Researcher: The surface this nanobody covers is largely helical, with a hydrophobic patch bordered by polar and acidic side chains. It belongs to a DUF6455 domain-containing protein from Rhodobacterales.

The target sequence is: MTVNQRFDHHAKLFATMADTLGVDLTEKMQRGEVDSEDLRMMVHKCTGCTNPCDCVGWLADNAEGAQVAPSYCRNGDELLSMKD

The starting binder, numbered sequentially rather than by an antibody scheme, is: QVQLQESGGGLVQAGGSLRLSCAASGGTSSITMMGWFRQAPGKEREFVAASEGILGLTYYADSVRGRFTISRDNAKNTVYLEMNSLKPEDTAVYYCAATIDLKARPNDPDDYAFWGQGTQVTVSS

Folding the sequences together gives this model.
Amino acid sequence: MTVNQRFDHHAKLFATMADTLGVDLTEKMQRGEVDSEDLRMMVHKCTGCTNPCDCVGWLADNAEGAQVAPSYCRNGDELLSMKD
Amino acid sequence: QVQLQESGGGLVQAGGSLRLSCAASGGTSSITMMGWFRQAPGKEREFVAASEGILGLTYYADSVRGRFTISRDNAKNTVYLEMNSLKPEDTAVYYCAATIDLKARPNDPDDYAFWGQGTQVTVSS
């Protein structure tokens, strides 16, 4: 998997995680509370994840939504803080 | 230096559809967001739709949500605006815009540095 393919893969996982946790990234960006630099850095953090297969499974199991992120999610706390 | 070229405008009856295209060239790997704005005679330029390049998030003005769809072809550095259920109120010059600023807001025209020349869309009743 190339560097670009790894980034794109984790961009998809990150976006799905935000949606699953109920974080409206589009609203946050329109308000200027999150910008493209923030998104890039959070995806980059996700590329350092040691449990990507577990993440895929968890997202499938929680497709209807979840109140908390899996413990291994490096972006979990930050995503949940954006809901408030 | 980023250059934008729009195409696909024209005259269409109310309820009809059009597809606008915007091809980007020069410096395109630095583009963080591309969008569409429009300006009708006597009105200020207004946001229509945008697409950001990190997650592929899309943004729509309330007036077009559900009727317009923005999409992109990364291989061609091109964004499209599919306009369905067109109304006379959609009549305007449509401008493609792009930015390299990571801090840009999708719906703020002041945050876009590069602009196309515009393409006229006219919706008749």
């Amino acid at each position: 998997m190339t560097v670009n393919q790894r980034f794109d893969h984790h961009a998809k996982l990150f976006a799905t995680m935000a949606d699953t946790l109920g974080v409206d990234l589009t609203e946050k960006m329109q308000r200027g509370e999150v910008d493209s630099e923030d998104l890039r850095m959070m995806v980059h953090k996700c590329t350092g994840c040691t449990n990507p297969c577990d993440c895929v499974g968890w997202l499938a199991d929680n497709a209807e939504g979840a109140q908390v992120a899996p413990s291994y999610c490096r972006n979990g706390d930050e995503l949940l803080s954006m809901k408030d | 230096q980023v250059q934008l070229q729009e195409s696909g405008g024209g005259l269409v009856q109310a309820g009809g559809s059009l597809r606008l295209s915007c091809a980007a060239s020069g410096g395109t790997s630095s583009i963080t967001m591309m969008g569409w704005f429009r300006q009708a005679p006597g009105k200020e330029r207004e946001f229509v739709a945008a697409s950001e390049g990190i997650l592929g998030l899309t943004y729509y003005a309330d007036s077009v949500r559900g009727r317009f769809t923005i999409s992109r072809d990364n291989a061609k550095n091109t964004v499209y605006l599919e306009m369905n259920s067109l109304k006379p109120e959609d009549t305007a010059v449509y401008y493609c815009a792009a930015t390299i600023d990571l801090k840009a807001r999708p719906n703020d025209p002041d945050d876009y540095a590069f602009w196309g020349q515009g393409t006229q869309v006219t919706v008749s009743s």

Modeller: Nothing here is measured in a lab: the structures and the effects on binding are all computed. The binder's CDR2 lies on the hydrophobic patch, while CDR3 meets the target's M29 to E37 stretch. Each step modifies the parent sequence, meaning the best design so far.

Researcher: Characterise the effect of L57I+R105T on binding.

Modeller: Predicted binding suffers badly. In the parent, L57 in CDR2 rests on the target's L25 and T26, and R105 in CDR3 lies against its G32. The variant has no reliable pose, and I cannot separate the changed branching at 57 from the shortening at 105.

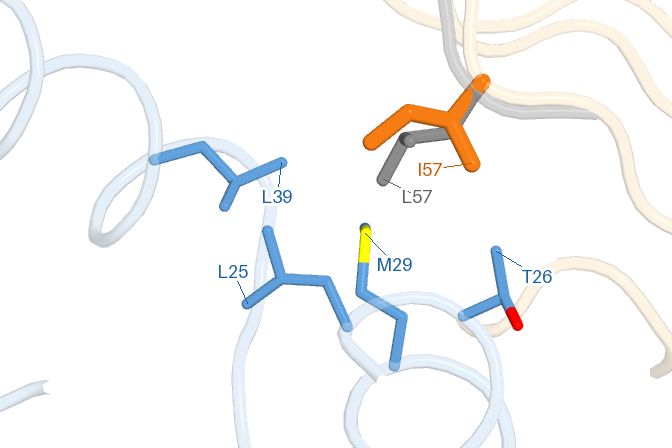
L57I overlaid on the parent's pose near L25, T26 and M29, with the old side chain gray, the new one orange and target residues blue. These views use one predicted model apiece and draw its polar contacts as dashes; only those that persist from model to model count as bonds in the text.

Researcher: With I54Q+L55W, does the binder become less sticky?

Modeller: Yes, far less in the prediction. Both positions are in CDR2: I54 contacts the target's F7, L39 and R40, and L55 sits among its A11, F14, A15 and L39. No convincing pose remains. A polar amide may suit this greasy patch poorly, an indole may be too big, or both.

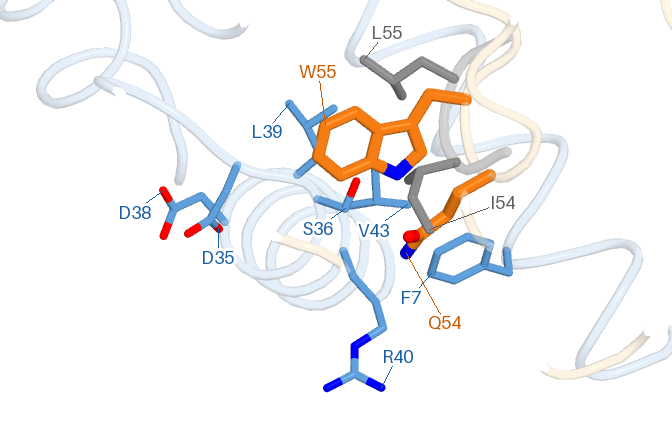
I54Q+L55W overlaid on the parent's pose, near the target's F7, L39 and R40.

Researcher: Is I54E+R105L worth synthesizing for tighter binding?

Modeller: No, it is predicted to bind far worse, and it finds no dependable placement. Glutamate would bring a charge beside the target's F7 and L39, which could be costly despite R40 nearby. The arginine on the target's G32 is also replaced, so the blame is unresolved.

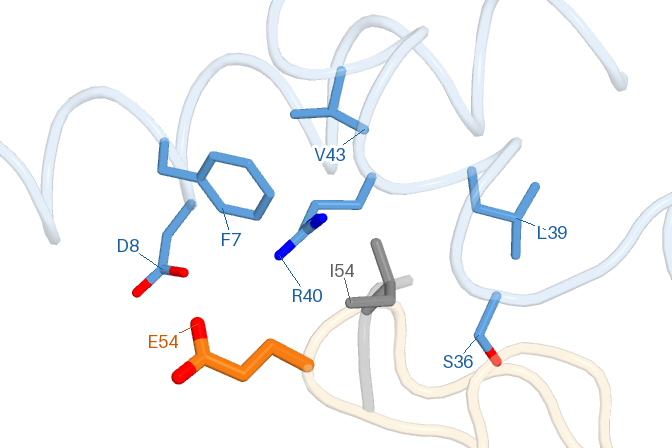
I54E overlaid on the parent's pose, near the target's F7, L39 and R40.

Researcher: What does M33I do to binding?

Modeller: Predicted binding improves, and M33I enters the parent sequence. This CDR1 residue only grazes the target's S36 before and after, so its contacts do not explain the gain. A less flexible side chain might steady the surrounding loops.

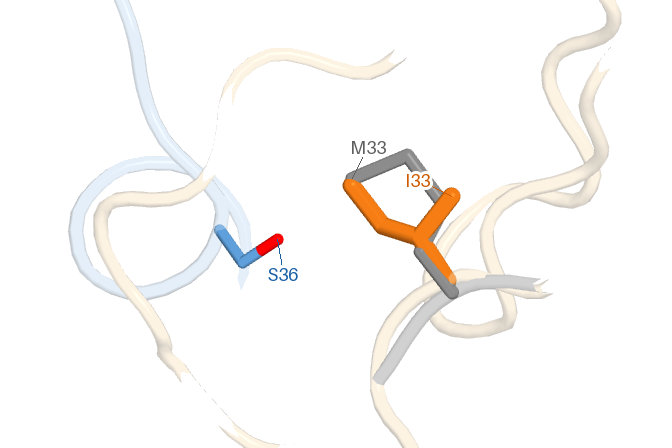
M33I beside the target's S36.

Researcher: Does D108N make the binder less sticky?

Modeller: No, it is modelled as about equally sticky, so D108 stays. Neither side chain at this CDR3 position keeps contact with the target, which may be why removing the charge matters little.

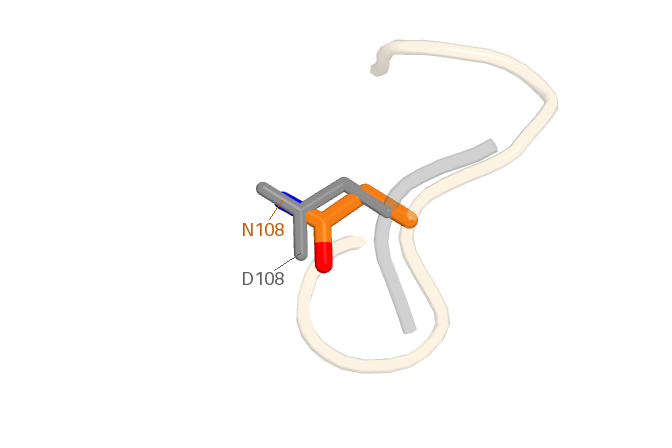
D108N, with no target residue close enough to draw.

Researcher: Would K103L be worth making?

Modeller: No, predicted binding is much weaker. K103 in CDR3 forms salt bridges with the target's D35 and E37, while the leucine variant lacks a credible pose. Leucine offers those carboxylates neither charge nor hydrogen bonds, a likely reason for the loss.

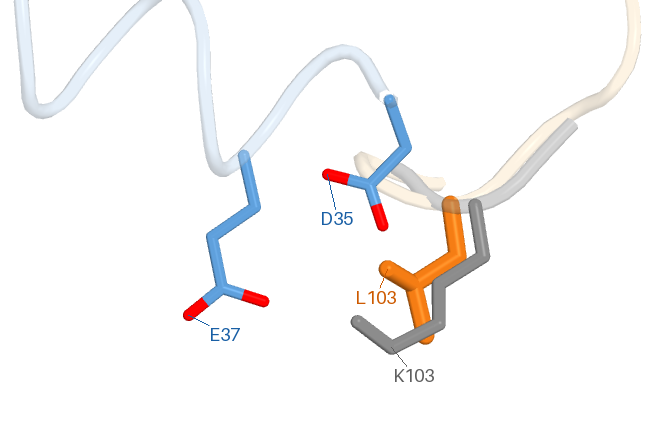
K103L beside the target's D35 and E37.

Researcher: How does L55I affect binding?

Modeller: Predicted binding is essentially unaltered, and L55 stays. Isoleucine keeps leucine's contacts with the target's A11, F14, A15 and L39. The pocket seems to accept either branching pattern at this size.

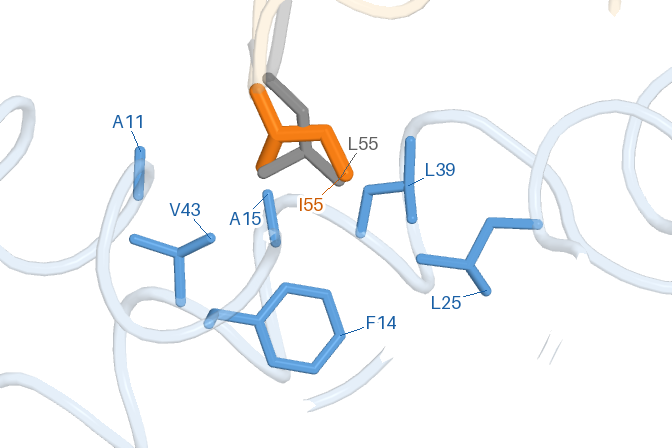
L55I among the target's A11, F14, A15 and L39.

Researcher: Is the binder less sticky with L55F?

Modeller: Yes, predicted stickiness drops sharply. Leucine's fit against the target's A11, F14, A15 and L39 gives way to an uncertain pose. Since isoleucine is tolerated and the tryptophan-containing variant also fares badly, I infer that this pocket lacks room for an aromatic ring.

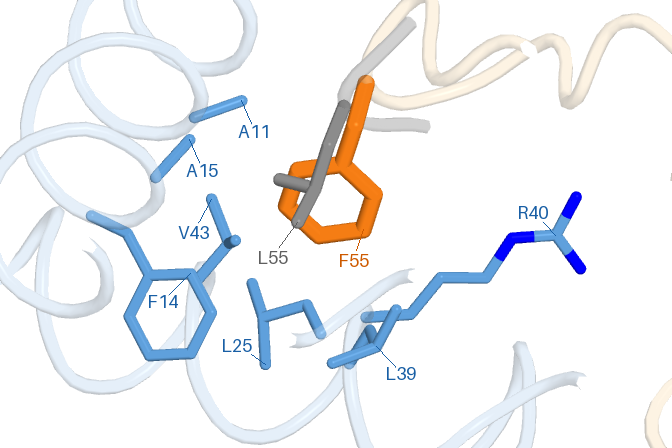
L55F among the target's A11, F14, A15 and L39.

Researcher: Should I synthesize I54L for tighter binding?

Modeller: No, it is expected to bind worse. In the current parent, I54 touches the target's S36 as well as F7, L39 and R40. Leucine keeps the others but loses S36. Both side chains are equally large and hydrophobic, so shape appears to matter here.

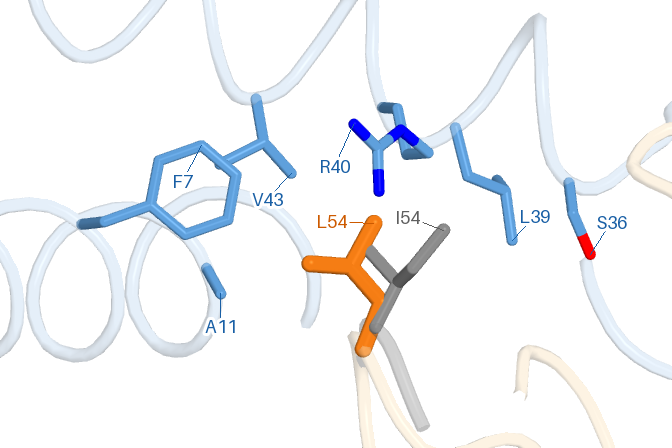
I54L near the target's F7, S36, L39 and R40.

Researcher: Characterise the effect of I54T+N107Y.

Modeller: Predicted binding suffers greatly. T54 loses the target's S36, while Y107 in CDR3 lies on its Q30 as asparagine does. The binder's E52 gains contact with the target's M29 and L39, but its L57, R105 and P106 lose T26, G32 and Q30 respectively. This suggests a shifted interface, which either substitution could cause.

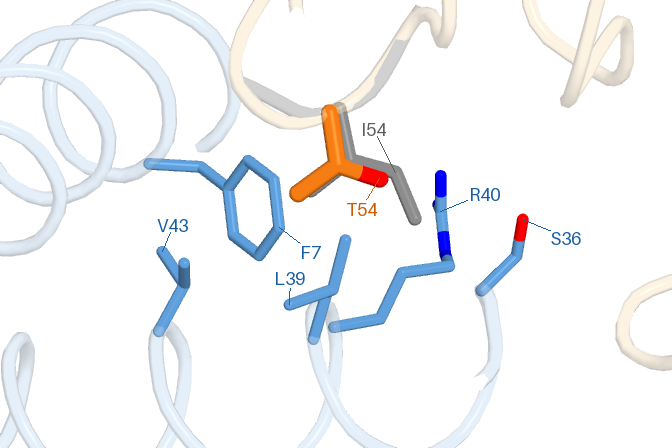
I54T near the target's F7, S36, L39 and R40.

Researcher: Does L102F+R105W leave the binder less sticky?

Modeller: Yes, much less by prediction. L102 in CDR3 lies against the target's S36 and E37 and makes a backbone-to-backbone hydrogen bond with S36, while R105 meets its G32. With both aromatics, no trustworthy pose emerges. Added bulk may disrupt the loop's fit, though neither ring is tested alone.

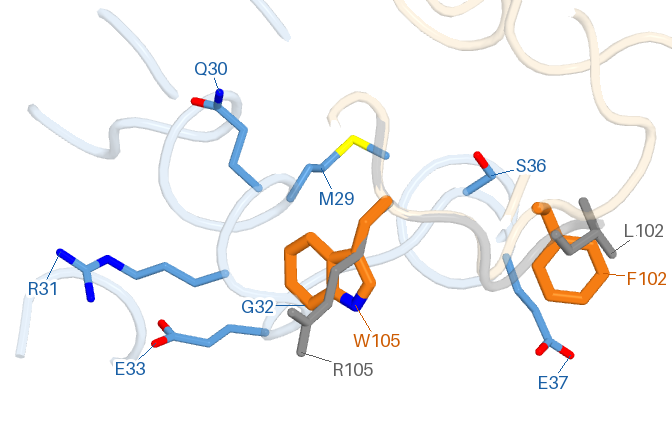
L102F+R105W overlaid on the parent's pose, near the target's G32, S36 and E37.

Researcher: Is L102Q worth synthesizing?

Modeller: Probably not; predicted binding looks unchanged, so L102 stays. Glutamine gives up the packing on the target's S36 but keeps the backbone hydrogen bond to it, and still touches E37. The main chain may matter more here than a hydrophobic side chain.

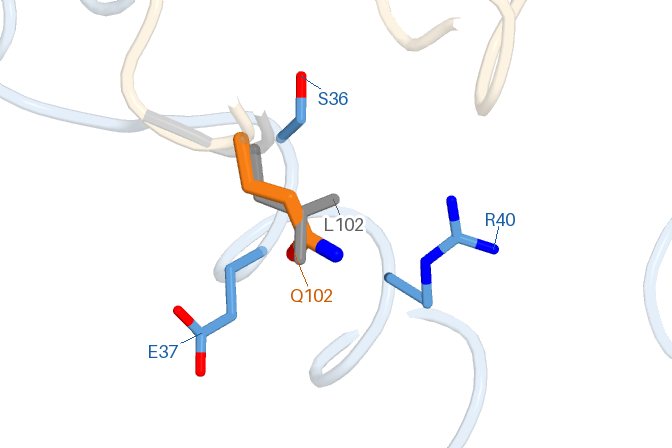
L102Q near the target's S36, E37 and R40.

Researcher: What is the effect of T32L+N107L?

Modeller: Predicted binding improves, and both substitutions join the parent sequence. Position 32 in CDR1 still rests on the target's S36, and 107 on its Q30, while the binder's P106 loses Q30. Leucines may cover these rim residues with more nonpolar surface, but neither can be credited individually.

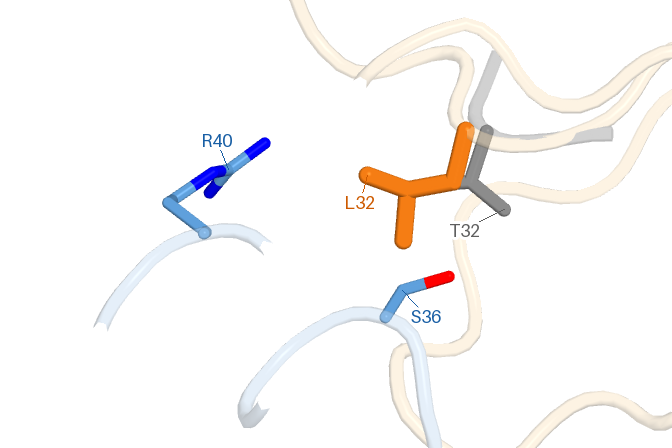
T32L near the target's S36 and R40.

Researcher: With Y59F, does the binder become less sticky?

Modeller: No, it is predicted to be stickier, and Y59F is carried forward. The CDR2 ring stays on the target's T26, M29 and Q30, and the binder's L102 gains a backbone hydrogen bond with the target's E37. Dropping the hydroxyl may spare a desolvation cost or let the binder settle more closely.

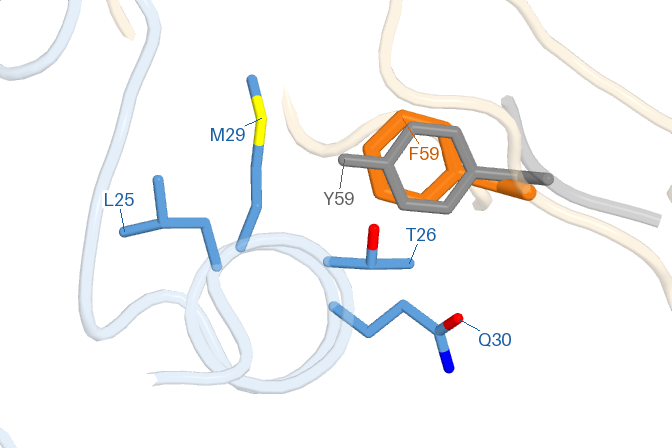
Y59F against the target's T26, M29 and Q30.

Researcher: Would L32T+I54P be worth making for tighter binding?

Modeller: No, computed binding is far worse. The restored T32 still meets the target's S36. P54 keeps F7 and picks up A11, but loses S36, L39 and R40. The binder's L55 also loses A11, and its E52 gains M29. Proline may reshape CDR2, although the reversion at 32 could contribute.

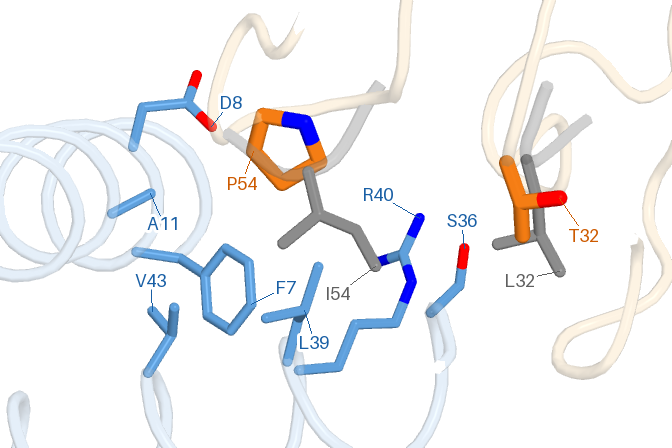
L32T+I54P near the target's F7, A11, S36, L39 and R40.

Researcher: Characterise the effect of I100T.

Modeller: Predicted binding is about the same, and I100 stays. This CDR3 position has no persistent target contact as either residue, consistent with its tolerating a smaller, more polar side chain.

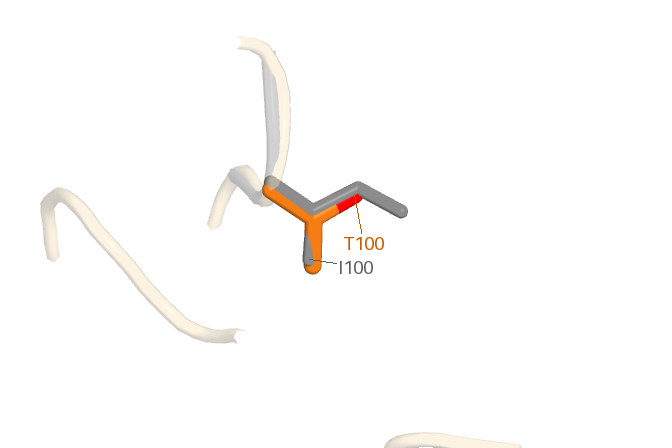
I100T, with no target residue close enough to draw.

Researcher: Does K103N make the binder less sticky?

Modeller: No, it is about equally sticky in the model, so K103 stays. Hydrogen bonds from asparagine replace the salt bridges to the target's D35 and E37. Set beside the leucine result in an earlier parent, this suggests that the acids need a polar partner, though not necessarily a charged one.

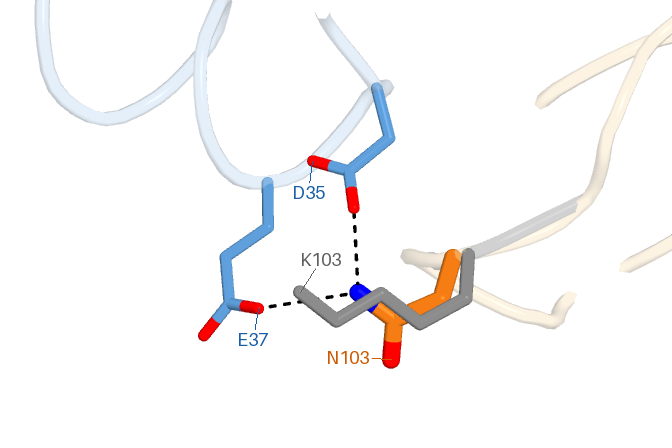
K103N beside the target's D35 and E37.

Researcher: Is A104W worth synthesizing?

Modeller: No, it is predicted to bind much worse. A104 in CDR3 only brushes the target's M29. Tryptophan makes fuller contact there, but the binder's L102 loses its packing on the target's S36. The large ring may displace the loop, costing more than it adds.

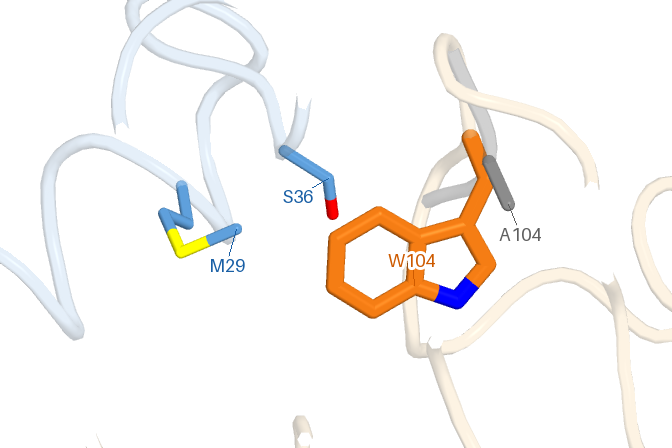
A104W near the target's M29 and S36.

Researcher: Which design comes out best overall?

Modeller: The one carrying T32L+M33I+Y59F+N107L, which has a confidently modelled interface and is predicted to bind far better than the start.

Its sequence is: QVQLQESGGGLVQAGGSLRLSCAASGGTSSILIMGWFRQAPGKEREFVAASEGILGLTFYADSVRGRFTISRDNAKNTVYLEMNSLKPEDTAVYYCAATIDLKARPLDPDDYAFWGQGTQVTVSS

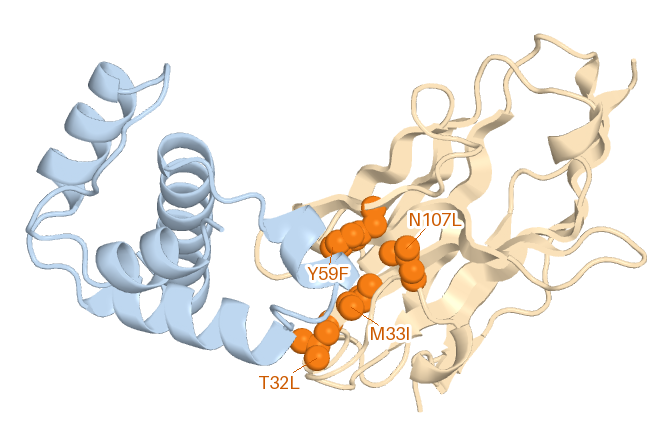
The final complex, with the target pale blue, the binder pale orange and side chains that differ from the start as orange spheres.

Researcher: What does this target want from a binder?

Modeller: The predictions favor close-fitting aliphatic side chains in CDR2: isoleucine at 54 against the target's F7, L39 and R40, and leucine or isoleucine at 55 among its A11, F14, A15 and L39. Alongside them, L57 covers the target's L25, and phenylalanine is preferred to tyrosine at 59, over T26, M29 and Q30.

In CDR3, they favor keeping the backbone at 102 hydrogen-bonded to the target's S36 and E37, with leucine or glutamine both tolerated there. Position 103 calls for a donor, lysine or asparagine, facing the target's D35 and E37. At the rim, I33 helps, as do L32 and L107 taken together.

They disfavor phenylalanine at 55, leucine at 54 or 103, and tryptophan at 104. Polar residues or proline at 54, and replacements at 57 or 105, also look risky, but that evidence comes only from paired substitutions.